# Mutating a nanobody against a protein adenylyltransferase

The target is a protein adenylyltransferase from *Methanocorpusculum* sp., or possibly one domain of it.

Target sequence: MRDHVLSLLAEHIQEIRTRFGIDTLQLFGSVSRGEDTPLSDIDLLYTFQPGALSLEHVAGLEDYLEDLFERRVDLVSRKWINPYFRDTVLREAISV

Starting nanobody, numbered sequentially: EVQLVESGGGLVQAGGSLRLSCVASGIINNKYFLAWYRQPPGNERDWVATIFRRRIDYADSVKGRFTVSRDNAKNTLYLQMNSLEPEDTATYYCWDKNRKIWGQGTLVTVSS

Folding the sequences together gives this model.
């Protein structure tokens, strides 16, 4: 699943940046480790372009990606990663 | 508060079929990650199947025998169970991952 997710993200990254004000996007979690199951979410870290912070952008991006992947997508702000998980998350993160 | 109510369970002989329903008191369209689980007597709940958008996944033990479907107009999730075996005996639950809610369960007993 990892390579498929990364390939689709790379194909759509310019639209994602333009429509939702996204600067960077990284894959982490079970999909990035190759340990995903049918119950797994696709976990993504994001940052906003300057001045583009918006809850509507996050909600819109989530819906867009869930339609694209036909899987649950869990969007986490890179700025606000839970400190307990920060090192693990950043170690496994894969840039798009 | 949304509630899920399963029905359609009962006693059936091995080789038989049953169709379970899970009726939600709120919307369960394609934006909701829904699942069937089952709990055999004296055991933990086991995953059976998931549906999200157009994607459906099945546990290996039921693949080819069970079919999930959803009727968005009726806010109802279905589980069609064919070629039932005694090891399919369990209480069957539907689950909404988005809302983190479970149904009350419906008992299926498959006799040999």
């Amino acid at each position: 699943m990892r390579d498929h997710v990364l390939s689709l993200l790379a194909e759509h990254i310019q639209e994602i940046r333009t429509r939702f004000g996204i600067d960077t996007l990284q894959l982490f979690g079970s999909v990035s480790r190759g340990e995903d199951t049918p119950l797994s979410d696709i976990d993504l870290l994001y940052t906003f372009q300057p001045g583009a912070l918006s809850l509507e952008h996050v909600a819109g991006l989530e819906d867009y990606l869930e339609d694209l992947f036909e899987r649950r997508v869990d969007l986490v702000s890179r700025k606000w990663i839970n400190p307990y998980f920060r090192d693990t998350v950043l170690r496994e993160a894969i840039s798009v | 508060e949304v509630q899920l109510v399963e029905s359609g369970g009962g006693l059936v002989q091995a080789g038989g079929s049953l169709r379970l329903s899970c009726v939600a008191s709120g919307i369960i369209n394609n934006k909701y990650f829904l699942a069937w689980y089952r709990q055999p007597p004296g055991n933990e709940r086991d995953w059976v199947a998931t549906i999200f958008r157009r994607r459906i996944d099945y546990a290996d033990s039921v693949k080819g025998r069970f079919t999930v479907s959803r009727d968005n107009a009726k806010n109802t999730l279905y589980l069609q169970m064919n070629s039932l075996e005694p090891e399919d005996t369990a209480t069957y639950y539907c689950w909404d991952k988005n809302r983190k809610i479970w149904g009350q369960g419906t008992l299926v007993t498959v006799s040999s």

All structures and mutation effects here are computed predictions, not measurements.

## R53N

R53N, in the binder's CDR2 loop, is predicted to be deleterious compared with the starting design, our first reference. Arg53 forms salt bridges with target Asp63 and Glu66 and rests against Glu70, whereas asparagine offers a hydrogen bond to Asp67. Binder Lys31 picks up Asp63, apparently without making up the loss.

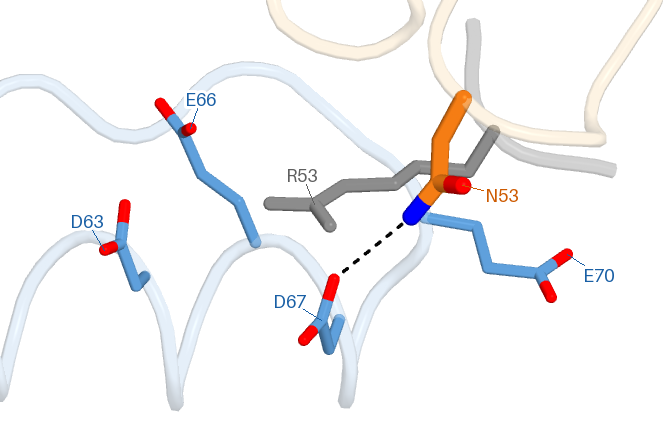
R53N, with the old side chain gray, the new one orange, and target Asp63, Glu66, Asp67 and Glu70 blue. Here and below, any dashes link polar atoms that lie close in one sampled model; only those that persist from model to model count as bonds in the text.

## T50E

With T50E in CDR2, the modelled interaction gets much weaker. Thr50 only grazes target Pro38 and Leu39, and the mutant cannot be placed reliably on the target. A charge may be costly beside these nonpolar residues.

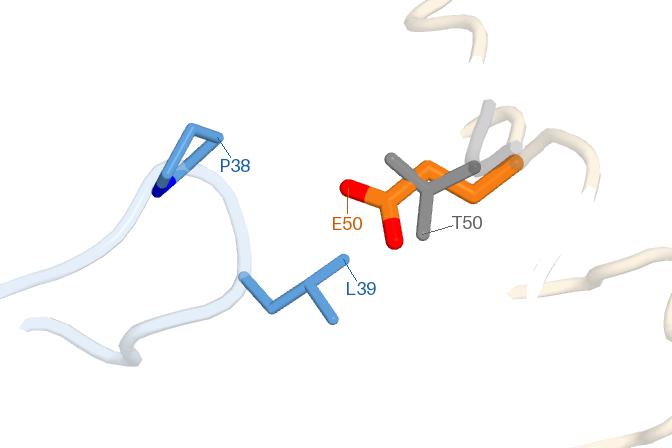
T50E beside target Pro38 and Leu39.

## F33L

The calculation disfavors F33L, in CDR1. Phe33 lies against target Leu39 and Arg72, while the smaller leucine reaches only Arg72. Binder Thr50 now meets Leu39, but seems a poor substitute for the ring.

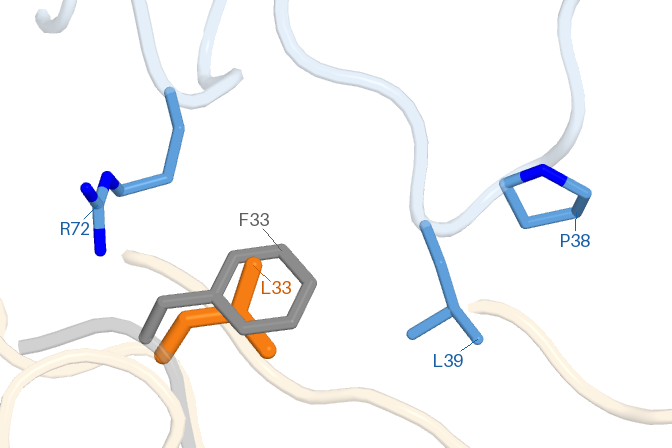
F33L with target Pro38, Leu39 and Arg72.

## R53K

R53K is predicted to be neutral, so the reference stays. Lysine keeps contact with target Glu66 and Glu70, and trades the salt bridges to Asp63 and Glu66 for a pairing with Asp67. This acidic helix seems to offer a positive charge alternative partners.

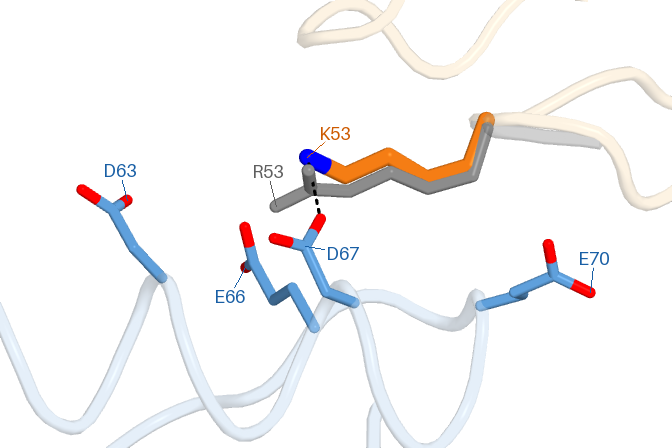
R53K among target Asp63, Glu66, Asp67 and Glu70.

## K97M

K97M, in CDR3, is computed to be highly unfavorable. Lys97 forms a salt bridge with target Asp41 and a hydrogen bond to the Leu39 backbone. Methionine has similar reach but can replace neither, which may explain why no dependable binding mode emerges.

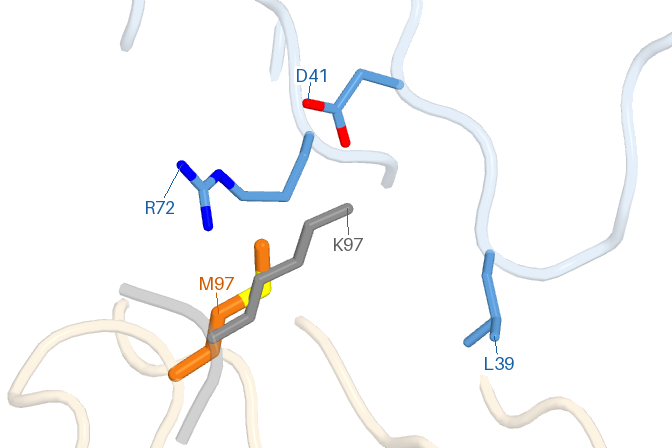
K97M near target Leu39, Asp41 and Arg72.

## D57N

The CDR2 mutation D57N weakens the modelled interaction. Aspartate and asparagine both sit against target Pro38, so the contacts don't explain the difference. Losing a negative charge near target Arg71 is one possibility.

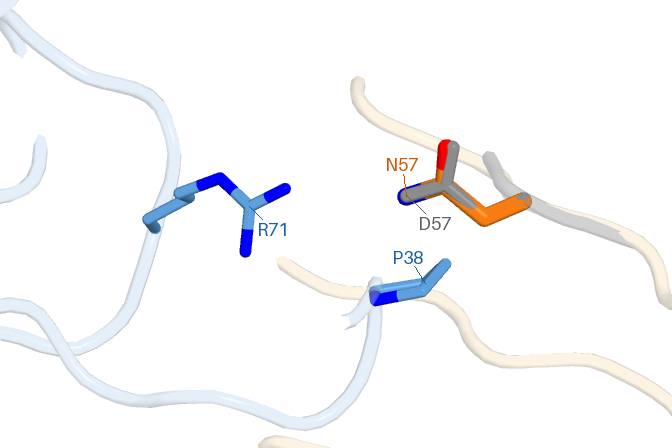
D57N with target Pro38 and Arg71.

## F52Q

F52Q, also in CDR2, is strongly disfavored by the calculation. Phe52 nestles against target Glu66, Glu70, Arg71 and Arg72, while the mutant's placement is uncertain. Charged side chains have nonpolar stems, which a broad ring probably covers better than flexible, polar glutamine.

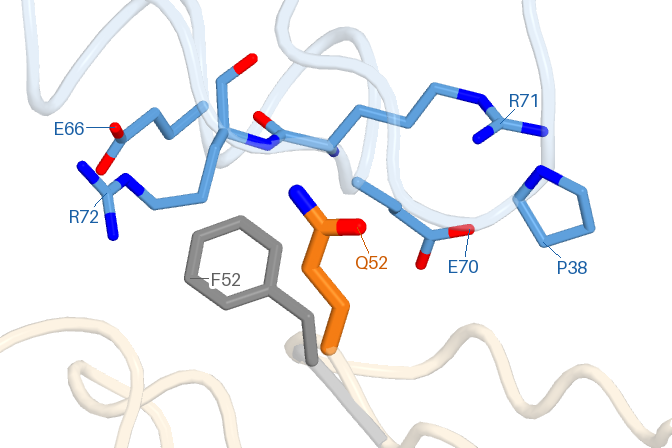
F52Q overlaid on the reference pose, with target Glu66, Glu70, Arg71 and Arg72.

## R53V

R53V is predicted to be beneficial and becomes the reference. Valine gives up arginine's salt bridges and touches only target Glu70. Meanwhile, binder Lys31 gains salt bridges to target Asp63 and Asp67, plus a hydrogen bond to the Asp63 backbone. A compact nonpolar residue may leave Lys31 freer to engage the helix.

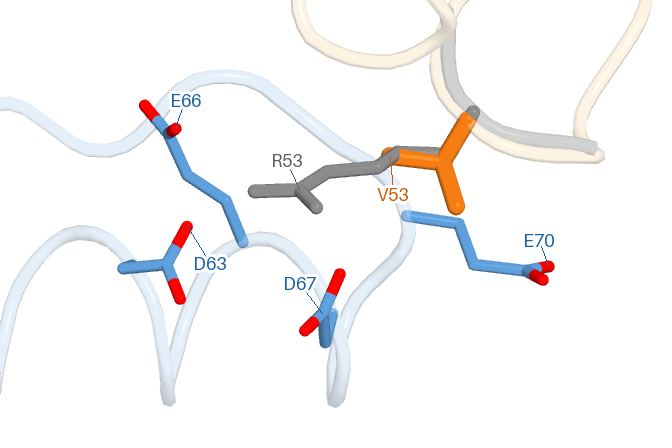
R53V facing target Asp63, Glu66, Asp67 and Glu70.

## K31Y

Added to R53V, the CDR1 mutation K31Y makes the modelled interaction far weaker. Tyrosine cannot reproduce lysine's salt bridges to target Asp63 and Asp67, a plausible reason why the prediction yields no trustworthy complex.

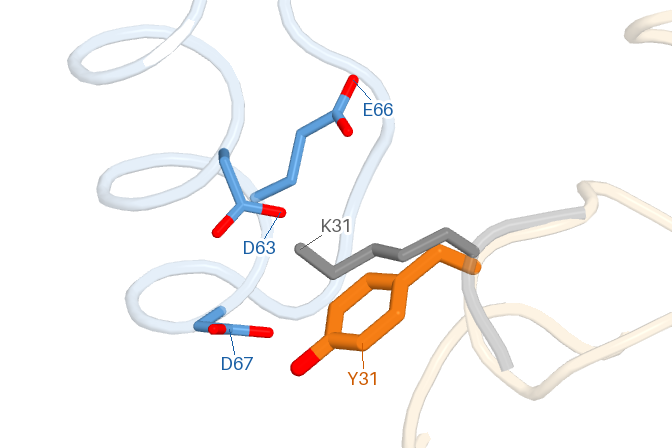
K31Y superimposed on the reference pose, near target Asp63, Glu66 and Asp67.

## K97M on R53V

In this background too, K97M is predicted to be severely deleterious. The lysine's links to target Leu39 and Asp41 are removed, and the binder's position again becomes uncertain. The rearranged helix contacts apparently cannot stand in for this loop anchor.

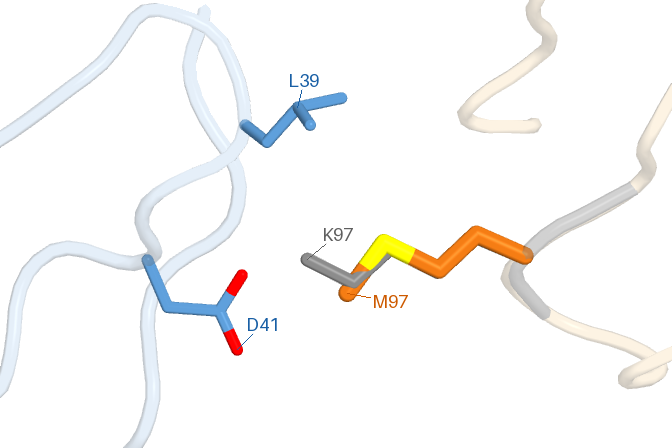
K97M laid over the reference pose, beside target Leu39 and Asp41.

## K31V

The calculation heavily disfavors K31V. Short, uncharged valine cannot pair with target Asp63 or Asp67, and no convincing arrangement is found. With both a large and a small replacement faring badly, the missing amino group is the likely problem.

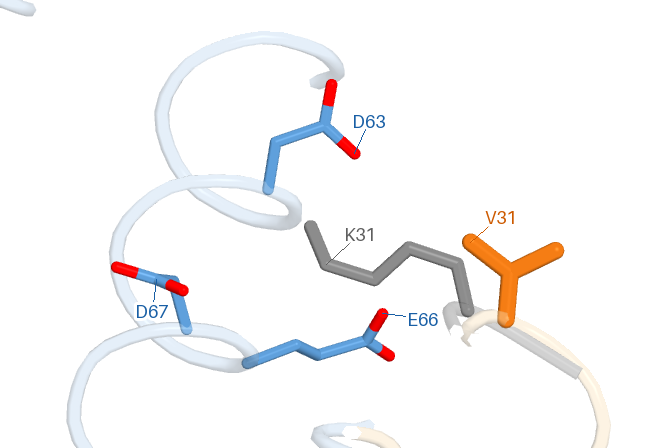
K31V with target Asp63, Glu66 and Asp67.

## T50V

T50V is computed to be favorable and joins R53V in the reference. Swapping a hydroxyl for a methyl may suit the nonpolar surroundings, although valine only brushes target Leu39.

Contacts also shift elsewhere, so the source of the gain is unclear. Binder Arg54 gains a salt bridge and a backbone hydrogen bond with target Asp67, and binder Arg55 hydrogen-bonds to the target's Pro38 backbone. Binder Lys31 loses its Asp67 bridge and its bond to the Asp63 backbone.

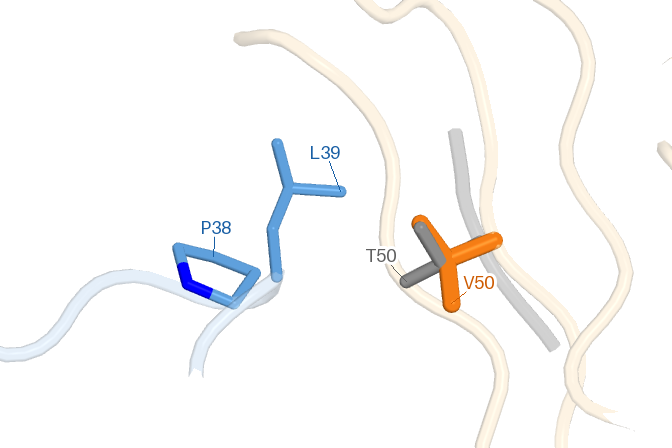
T50V next to target Pro38 and Leu39.

## K31Y on T50V/R53V

K31Y is again predicted to be strongly deleterious. Here Lys31 only skims target Asp63, and tyrosine makes a hydrogen bond to Asp67, so direct contacts don't account for the drop. Longer-range attraction between lysine and the acidic helix may matter.

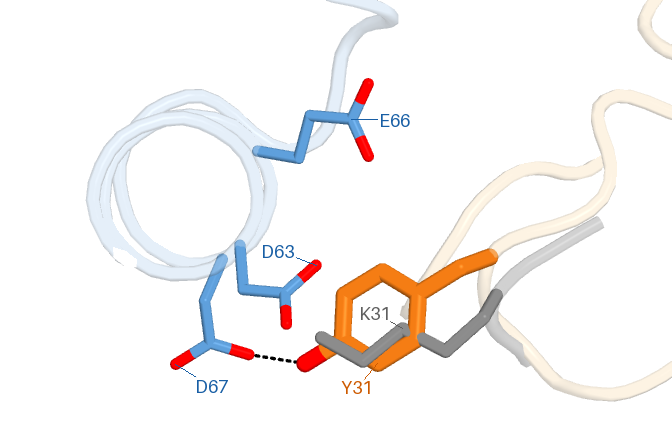
K31Y alongside target Asp63, Glu66 and Asp67.

## V53F

The modelled interaction gets much weaker with V53F. Phenylalanine keeps valine's contact with target Glu70 and adds Glu66, so touching more is no guarantee of improvement. A bulky ring may screen these acids from water without offering the countercharge of arginine or lysine.

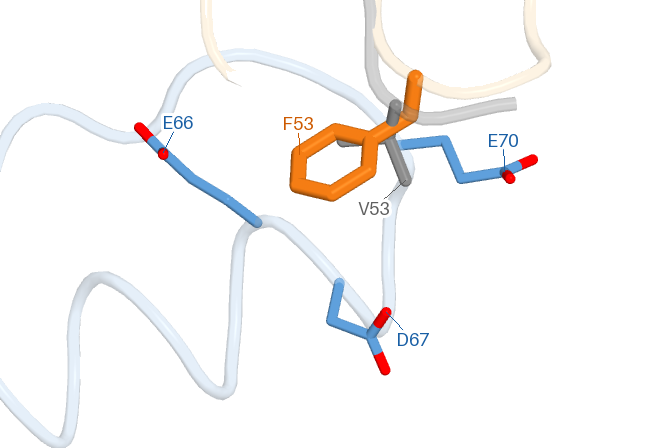
V53F with target Glu66, Asp67 and Glu70.

## F33L on T50V/R53V

This time F33L is favored by the calculation, and it enters the reference. As before, leucine keeps target Arg72 and lets go of Leu39. Now, however, binder Lys31 regains its bonds to target Asp67 and the Asp63 backbone and also touches Glu66, while binder Arg54 loses its Asp67 salt bridge. The two valines may permit this adjustment, though their roles cannot be separated. A mutation's value can reverse when its surroundings change.

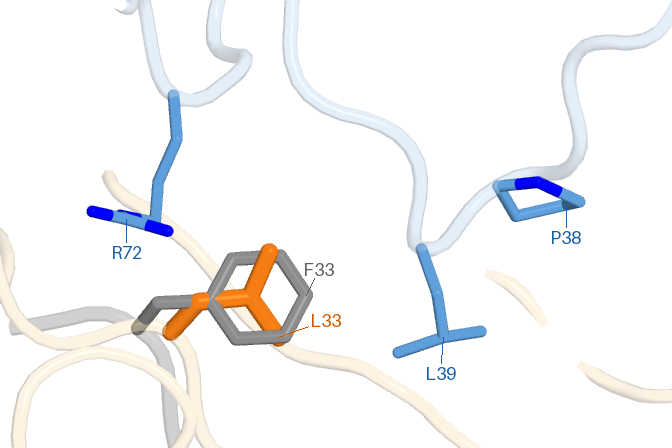
F33L near target Pro38, Leu39 and Arg72.

## L33Q

L33Q is computed to be unfavorable. Glutamine retains the contact with target Arg72 and adds a hydrogen bond to the Leu39 backbone. Binder Val50 also meets target Pro38, and binder Asp57 pairs with target Arg71, but binder Asn98 loses Arg72. That loss, or the cost of partly burying an amide, may outweigh the gains.

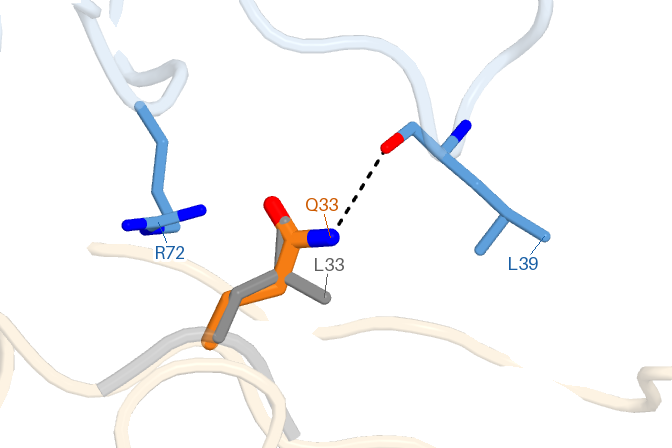
L33Q beside target Leu39 and Arg72.

## F33L/T50V/R53V

The best design carries F33L/T50V/R53V. Its modelled interaction is far stronger than the starting design's, and its interface is predicted with confidence.

Final sequence: EVQLVESGGGLVQAGGSLRLSCVASGIINNKYLLAWYRQPPGNERDWVAVIFVRRIDYADSVKGRFTVSRDNAKNTLYLQMNSLEPEDTATYYCWDKNRKIWGQGTLVTVSS

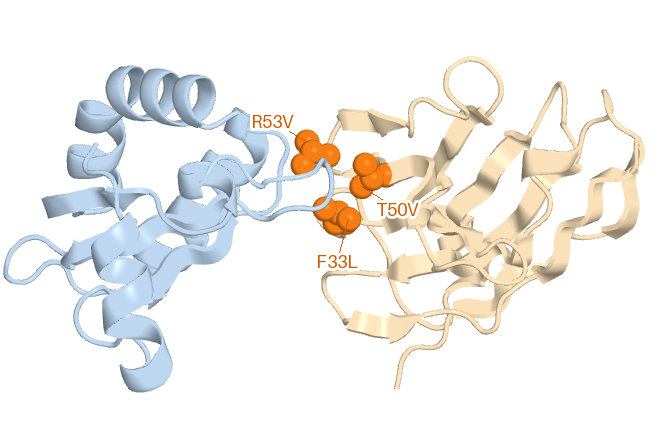
The whole final complex, with the target pale blue, the binder pale orange and the F33L/T50V/R53V side chains as orange spheres.

## What this target wants

The predictions favor two positive anchors on the binder: Lys31 facing target Asp63 and Asp67 on the helix, and Lys97 facing target Asp41 and the Leu39 backbone in the loop. They also favor aromatic Phe52 against target Glu66, Glu70, Arg71 and Arg72, and aspartate over asparagine at binder position 57. Binder Trp47, Arg54, Arg55 and Asn98 make contacts too, but no mutant tests them.

Around these anchors, the calculation prefers modest nonpolar side chains: valine at 50 by target Leu39, valine at 53 by target Glu70 and, with both in place, leucine at 33 against target Arg72.

The predictions argue against neutralizing either lysine, trading the ring at 52 for a polar chain, or placing an acid at 50. They also disfavor phenylalanine or asparagine at 53 and glutamine at 33, even though each of these makes a new contact.